The target was an archaeal protein of the glutaredoxin family, possibly a single domain of it, and the binder was a nanobody.

Target sequence: MNVKAYTLSTCIYCMRFKQFMKAQGQEFEYVDVDLLAGDAREAVRRETESICSGCGYPIIVVGDMVIRGFDEPRLREVLGL

Starting nanobody: QVQLQESGGGLVQPGGSLRLSCAASGRISSGNSMSWFRQAPGKEREFVAVADGSSDDTFYADSVQGRFTVSRDDAKNTVYLQMNSLKPEDTAVYYCAISQLVPGGDYRTYWGQGTQVTVSA

The predicted pose of the binder on its target:
Amino acid sequence: MNVKAYTLSTCIYCMRFKQFMKAQGQEFEYVDVDLLAGDAREAVRRETESICSGCGYPIIVVGDMVIRGFDEPRLREVLGL
Amino acid sequence: QVQLQESGGGLVQPGGSLRLSCAASGRISSGNSMSWFRQAPGKEREFVAVADGSSDDTFYADSVQGRFTVSRDDAKNTVYLQMNSLKPEDTAVYYCAISQLVPGGDYRTYWGQGTQVTVSA
Repeated sequence: MNVKAYTLSTCIYCMRFKQFMKAQGQEFEYVDVDLLAGDAREAVRRETESICSGCGYPIIVVGDMVIRGFDEPRLREVLGL
Repeated sequence: QVQLQESGGGLVQPGGSLRLSCAASGRISSGNSMSWFRQAPGKEREFVAVADGSSDDTFYADSVQGRFTVSRDDAKNTVYLQMNSLKPEDTAVYYCAISQLVPGGDYRTYWGQGTQVTVSA
């Protein structure tokens, strides 16, 4: 199951999410949106707004499901852990 | 607008200690995060440590866990990095950063100018 997250490089909840995924041995991709600039940053802002309007970080996409923030119980449920 | 000023860098022998400070001024939002990054010559900037402003939570890169301690003084809008048991691999320019929401709902990260830490045998 594909996991992609939109994160901030300095957000502690984003870091805890990354740590959790590594500790569970789960493959995932992420993009630190605060490190993007110019057209790339704007494209990601539009994408994240479309996925989850008004969400705080991290925004975690698992297949077709969106998890708002680092909700560990929900993430375990979705990933079958 | 936010300004960050790092201090405390220098030259130290392996096994030594340094304490970095970073004071933030300007429009500081509550609930910000203050963090340390570093960049060695020819390498990408890498995360070191973060202190969350709305909790007492901290987080460290694996390479510094147990040797470095991050802390905040919210009255002074200042973040500290106590670096113990320094190794030559810790040689880098250390940058302070603050991340916060700004008017308009955008998230901004502001960077200091950096302070050099050199660990030389």

The site included the target's Leu8 to Cys11 loop, a helical face carrying Ile12, Tyr13, Met15, Arg16 and Gln19, and a flank with Val33, Asp34, Arg41, Arg45, Glu49 and the Gly54 to Tyr57 loop. Numbering is sequential along each chain, without an antibody scheme. All structures and binding effects were computed, not measured.

Every replacement was in the binder, and each mutant was compared with the parent sequence, the best design up to that point.

## Mutant 1

S33E, D106E and T109Y changed one position in CDR1 and two in CDR3. Ser33 had hydrogen-bonded to the backbone of target Thr10, Asp106 had formed a salt bridge with target Arg41, and Thr109 had hydrogen-bonded to target Asp34. The combination was a predicted loss for binding. No reliable complex emerged, so crowding by the larger side chains was only a possible explanation.

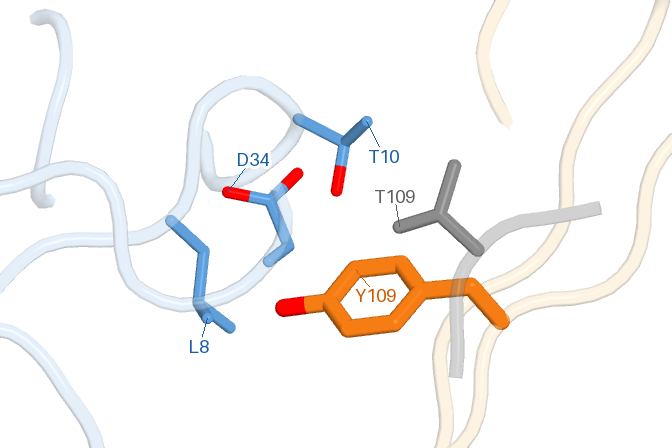
T109Y near target Leu8, Thr10 and Asp34, with the old side chain gray, the new one orange and target residues blue. Throughout, dashed lines are the polar contacts of just the one model drawn; a bond that most other predictions lack is treated as absent in the text.

## Mutant 2

T58R and F59M in CDR2 accompanied Y107K in CDR3. Thr58 and Tyr107 had made backbone hydrogen bonds to the target's Arg16 and Arg41, respectively. Phe59 had covered target Ile12, Met15 and Gln19, and Tyr107 had rested on target Leu8. Predicted binding deteriorated, and the binder's placement became uncertain. Losing two rings while adding positive charge near arginines may have been responsible.

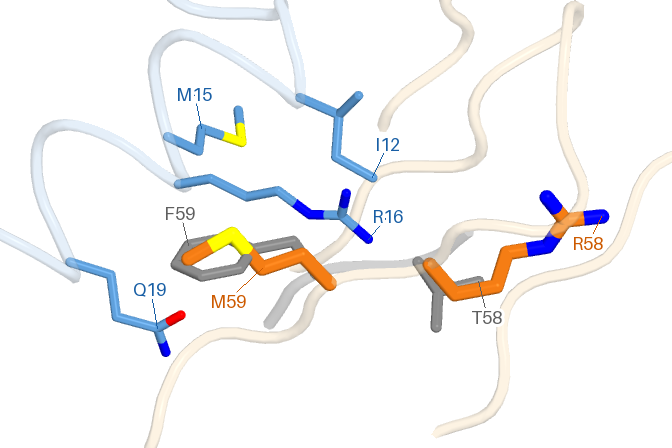
F59M and T58R beside target Ile12, Met15, Arg16 and Gln19.

## Mutant 3

Y107F removed the hydroxyl from the ring against target Leu8, while R108K changed a CDR3 arginine lying near the like charge of target Arg41. The binder was predicted to hold the target about as firmly. Phe107 kept the old contacts and reached target Tyr57, and Lys108 only grazed Arg41. The hydroxyl appeared dispensable, but the parent sequence stayed.

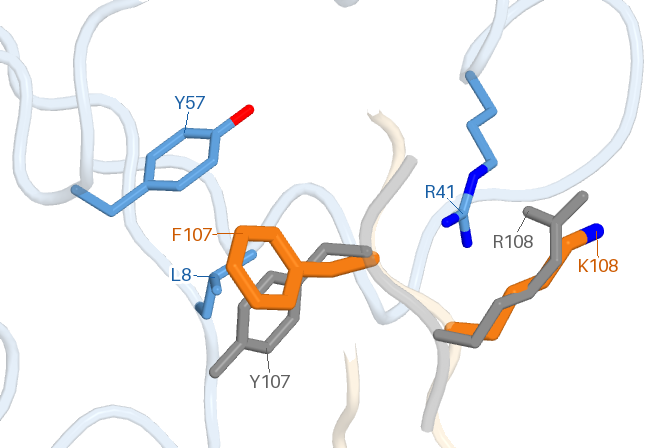
Y107F and R108K with target Leu8, Arg41 and Tyr57.

## Mutant 4

S99R replaced a CDR3 serine that had hydrogen-bonded to target Thr10. Introduced into the parent sequence, it produced a predicted loss in binding, with no dependable pose. A long, charged side chain probably fitted poorly beside this largely uncharged target loop.

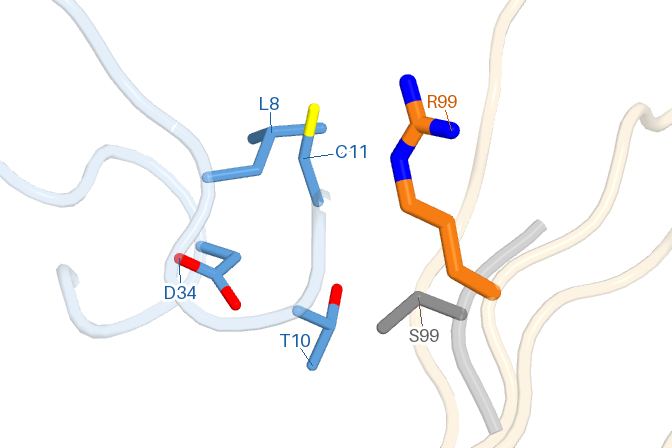
S99R near target Leu8, Thr10, Cys11 and Asp34.

## Mutant 5

S33G, D106N and Y107F altered the binder's contacts with the target's Thr10 backbone, Arg41 and Leu8, respectively. For predicted binding this was a non-event, and the parent sequence was retained. Gly33 and Asn106 made only glancing contact, while Phe107 spread onto target Val33, Asp34 and Tyr57. Broader packing may have offset the lost hydrogen bond and salt bridge.

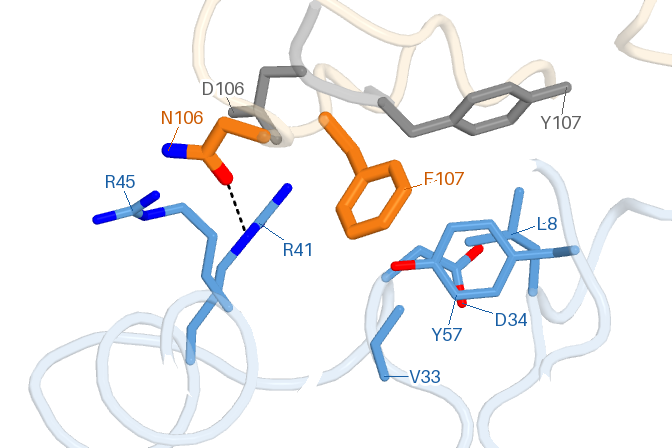
Y107F and D106N among target Leu8, Val33, Asp34, Arg41, Arg45 and Tyr57.

## Mutant 6

S99L and T109S replaced the CDR3 residues hydrogen-bonded to the target's Thr10 and Asp34, respectively. Predicted binding improved, and this became the parent sequence. Leu99 packed against target Leu8, Thr10 and Cys11, while Ser109 bonded to both Thr10 and Asp34. Framework Trp111 also met Thr10. Leucine plausibly supplied nonpolar contact while Ser109 took over the hydrogen bond, though neither replacement was tested alone.

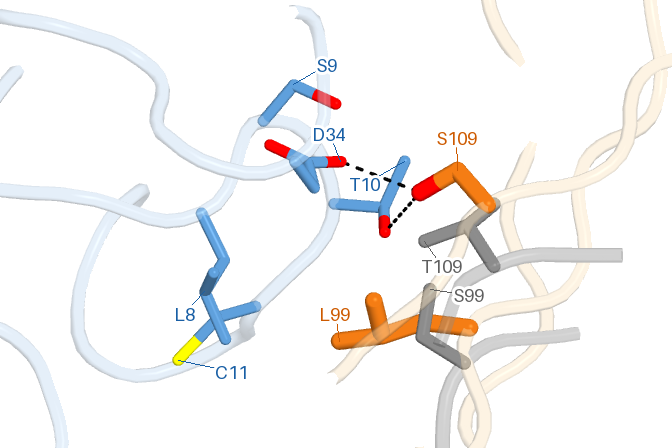
S99L and T109S beside target Leu8, Thr10, Cys11 and Asp34.

## Mutant 7

S33Q lengthened a CDR1 residue that by now only brushed target Thr10. With it, the binder was predicted to hold the target far more firmly, and the mutant became the parent sequence. Gln33 packed against target Cys11 and Ile12 and hydrogen-bonded to the Ile12 backbone. The pose shifted: the binder's Asp52 and Ser54 gained hydrogen bonds to target Tyr13, while those to target Gln19 were lost.

Backbone amides at the start of a helix lack partners within that helix. Glutamine probably had the reach and polar tip to satisfy one, drawing CDR2 toward Tyr13.

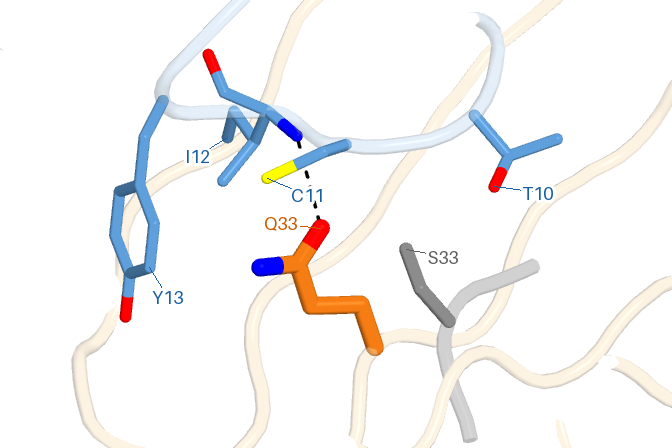
S33Q with target Thr10, Cys11, Ile12 and Tyr13.

## Mutant 8

S35D, V50N and G105Y touched all three CDRs. Ser35 had grazed target Thr10, Val50 had packed against target Ile12, and Gly105 had shared a backbone hydrogen bond with target Gly54. Together they produced a large predicted loss in binding, and no credible pose was found. Burying polar groups or crowding the Gly54 loop could each have contributed.

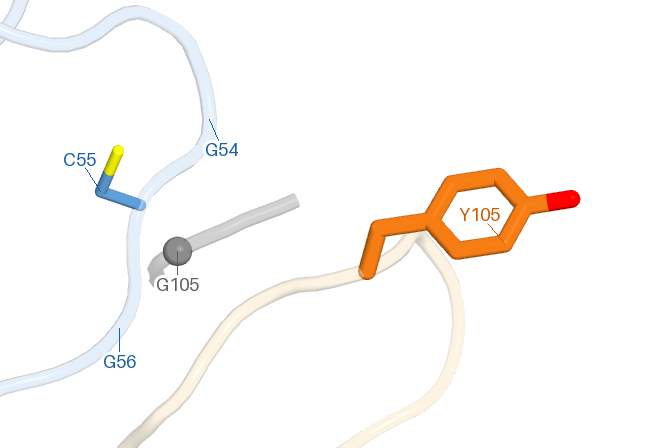
G105Y, laid onto the earlier design's pose, near target Gly54, Cys55 and Gly56.

## Mutant 9

D52I and D57S removed two CDR2 aspartates that lay against target Ile12. Asp52 had also hydrogen-bonded to target Tyr13, and Asp57 had formed a salt bridge with target Arg16. The pair was a major loss for predicted binding. The complex could not be modelled reliably, perhaps because two polar anchors disappeared at once.

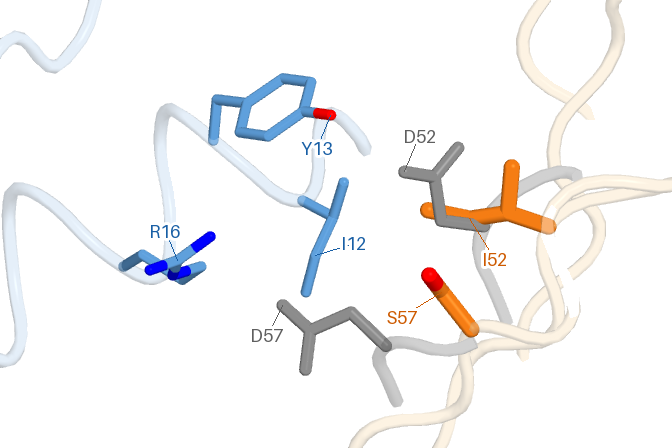
D52I and D57S near target Ile12, Tyr13 and Arg16.

## Mutant 10

S54D, G104D and G105S replaced the CDR2 serine bonded to target Tyr13 and two CDR3 glycines beside target Gly54, the first grazing it and the second bonded to its backbone. Predicted binding deteriorated. Asp54 found no stable partner and Asp104 made little contact, although Ser105 hydrogen-bonded to target Cys55 and Tyr57. The new bonds apparently failed to repay the lost Tyr13 bond or the added charges.

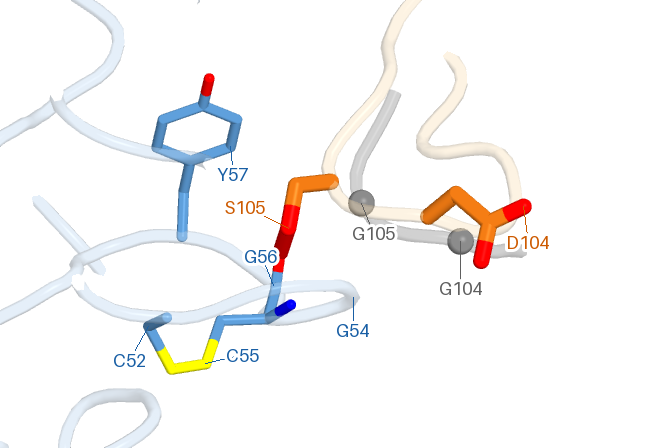
G105S and G104D beside the target's Gly54 to Tyr57 loop.

## Mutant 11

D52P and G104F changed the aspartate contacting target Ile12 and Tyr13 and the glycine skimming target Gly54. The binder was predicted to hold the target much less firmly. Pro52 kept only the Ile12 contact, and Phe104 gained little. The binder's Ser54 and Thr58 also lost their bonds to target Tyr13 and Arg16, suggesting that proline had distorted CDR2.

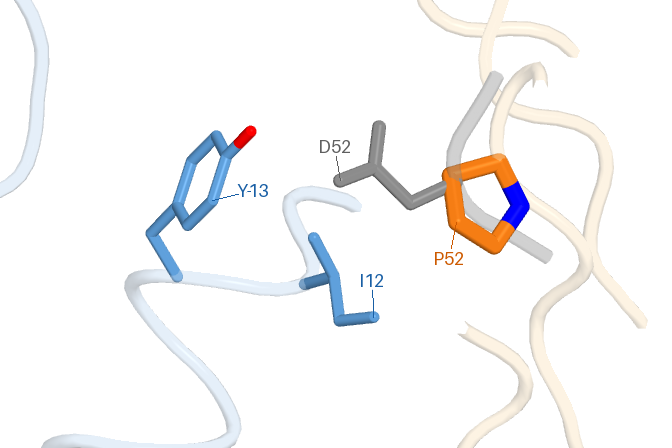
D52P beside target Ile12 and Tyr13.

## Mutant 12

S35G and G105T replaced the serine near target Thr10 and the glycine bonded to target Gly54. They produced a large predicted loss in binding. Gly35 made no lasting contact, while Thr105 hydrogen-bonded to target Glu49, Cys55 and Tyr57, and the binder's Leu101 left target Tyr13. The contacts did not readily explain so large a drop, though CDR3 may have needed glycine's flexibility.

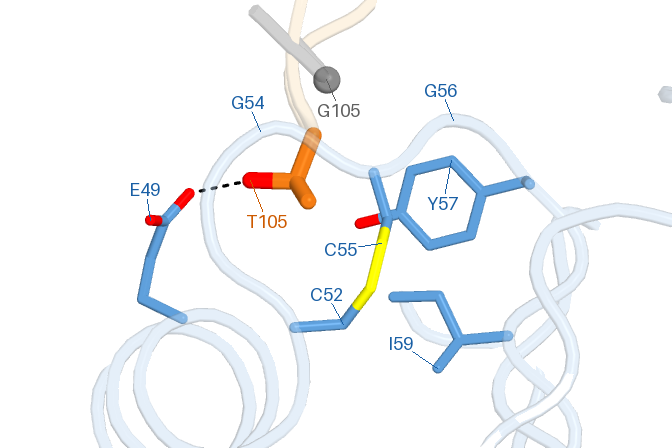
G105T with target Glu49, Gly54, Cys55 and Tyr57.

## Mutant 13

D57L, L99P and L101S removed, respectively, the salt bridge to target Arg16, the leucine against target Leu8 and Cys11, and the CDR3 leucine against target Tyr13. This was a severe loss for predicted binding, leaving no trustworthy pose. Several anchors changed together, so none could be blamed individually.

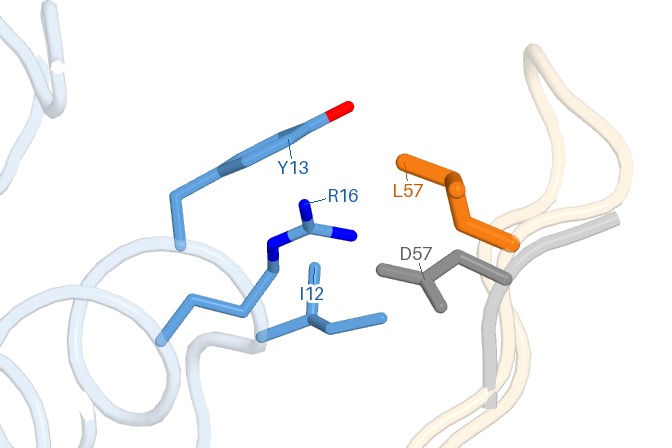
D57L near target Ile12, Tyr13 and Arg16.

## Mutant 14

Y107F and S109T came next. Tyr107 had packed against target Leu8, Asp34 and Tyr57 and hydrogen-bonded to target Arg41, while Ser109 no longer had a steady partner. Predicted binding remained comparable, and the parent sequence stayed. Phe107 traded the hydrogen bond for packing against target Val33 and Arg41, and Thr109 brushed target Thr10. The binder's Asp106 gained a salt bridge to target Arg45, but its Leu101 lost target Tyr13, so the changes may have cancelled.

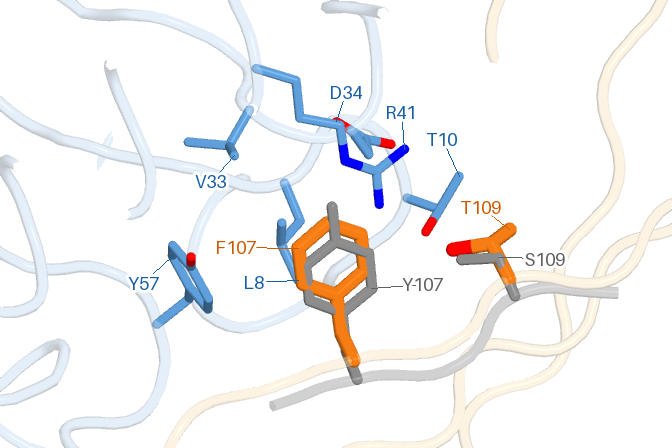
Y107F and S109T among target Leu8, Thr10, Val33, Asp34, Arg41 and Tyr57.

## Mutant 15

Y107F and S109T were repeated with L101F, which replaced the leucine resting on target Tyr13. The binder was predicted to hold the target more firmly, and all three were carried forward. Phe107, Thr109 and Asp106 behaved as in the previous mutant, but Phe101 maintained contact with Tyr13. That comparison credited the gain to L101F in this background, probably because a broad ring suited the tyrosine better.

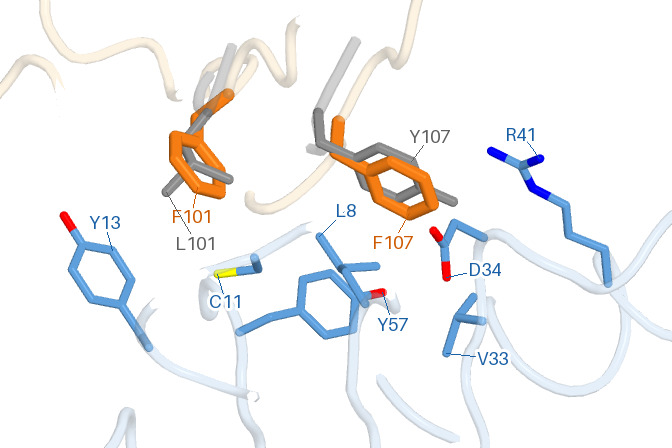
Y107F and L101F with target Leu8, Tyr13, Val33, Arg41 and Tyr57.

## Mutant 16

Q33M, D57K and T58D replaced the glutamine bonded to the backbone of target Ile12 and the two CDR2 residues holding target Arg16. They produced a large predicted loss in binding. Met33 packed against target Cys11, Ile12 and Tyr13 without the hydrogen bond. Lys57 made only a backbone bond to Arg16, and Asp58 scarcely reached it. Extra packing seemingly could not replace matched polar partners.

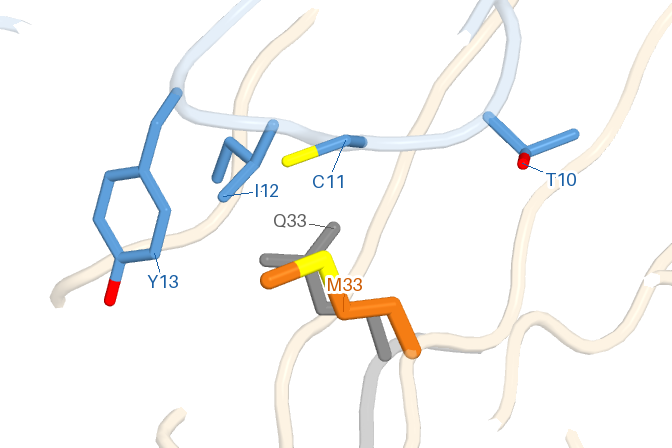
Q33M against target Thr10, Cys11, Ile12 and Tyr13.

## Mutant 17

D57G and F59G removed the aspartate paired with target Arg16 and the ring spanning target Ile12, Met15, Arg16 and Gln19. This was a heavy loss for predicted binding. Both glycines made only faint contact, and neighboring packing loosened despite new backbone hydrogen bonds. This helical face probably needed side chains to cover it.

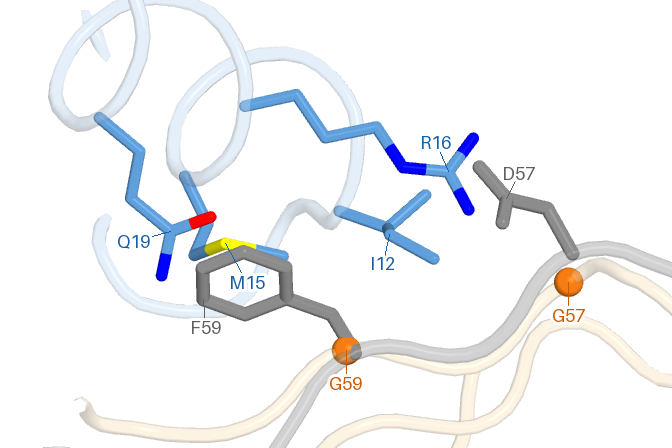
F59G and D57G beside target Ile12, Met15, Arg16 and Gln19.

## Mutant 18

G104H enlarged a glycine that skimmed target Glu49 and Gly54. Predicted binding remained comparable, and the replacement was not kept. His104 only grazed those residues and target Arg45, although the binder's Gly105 gained a backbone bond to Arg45. The position seemed to offer room but little to grip.

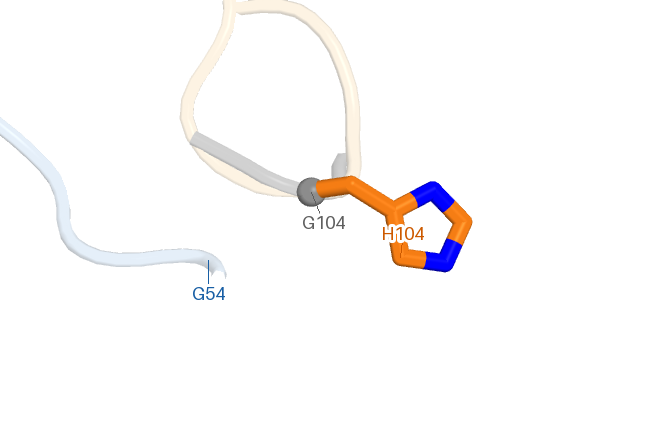
G104H near target Gly54.

## Mutant 19

L99K, G104S and D106G changed the leucine against target Leu8 and Cys11, that same glycine, and the aspartate paired with target Arg45. The binder was predicted to hold the target far less firmly, and no reliable pose remained. Lysine at 99 may have fitted as poorly as arginine had, though the lost salt bridge could also have mattered.

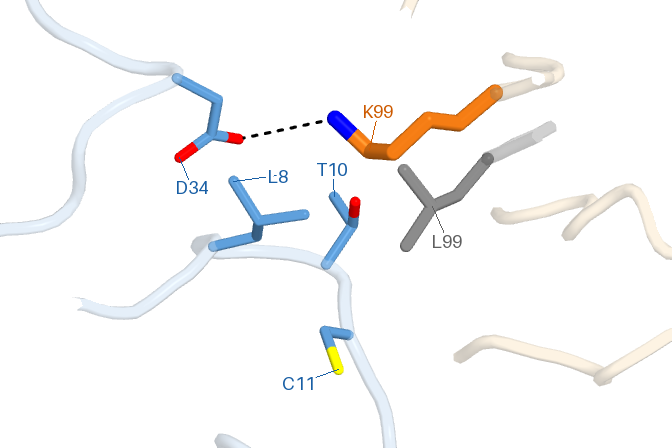
L99K near target Leu8, Thr10, Cys11 and Asp34.

## The design and its interface

Mutant 15 was the best overall, with a confidently modelled interface and far better predicted binding than the start. It carried S33Q, S99L, L101F and Y107F, with position 109 back at threonine.

Final sequence: QVQLQESGGGLVQPGGSLRLSCAASGRISSGNQMSWFRQAPGKEREFVAVADGSSDDTFYADSVQGRFTVSRDDAKNTVYLQMNSLKPEDTAVYYCAILQFVPGGDFRTYWGQGTQVTVSA

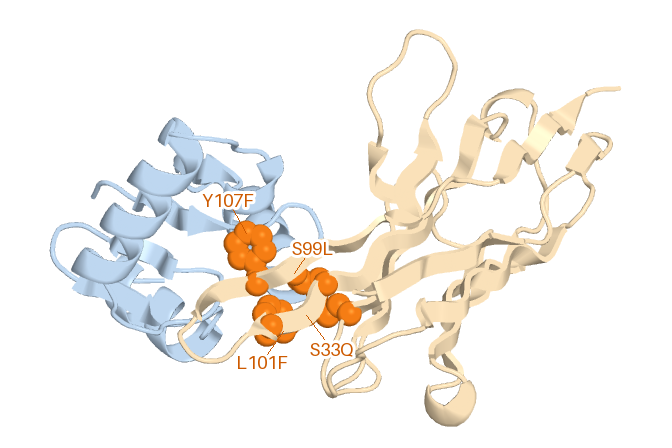
The final complex, with the target pale blue, the binder pale orange and side chains differing from the start as orange spheres.

The predictions favored a binder centered on the target's Cys11 to Arg16 stretch. The clearest preferences were glutamine at binder position 33, bonding to the backbone of target Ile12, and phenylalanine at 101, against target Tyr13. Nonpolar cover came from Leu99 over target Leu8 and Cys11, and from Val50 and Phe59 over target Ile12 and Met15. Either tyrosine or phenylalanine served at 107.

Around this packing, the predictions favored keeping the binder's Asp52 and Ser54 as partners for target Tyr13, and Asp57 opposite target Arg16. Asp106 paired with target Arg45, with less evidence that it was needed. They disfavored positive charge at binder position 99, proline at 52, stripping the side chains from 57 and 59, and replacing Gly105, although most of these warnings rested on mutants with several replacements.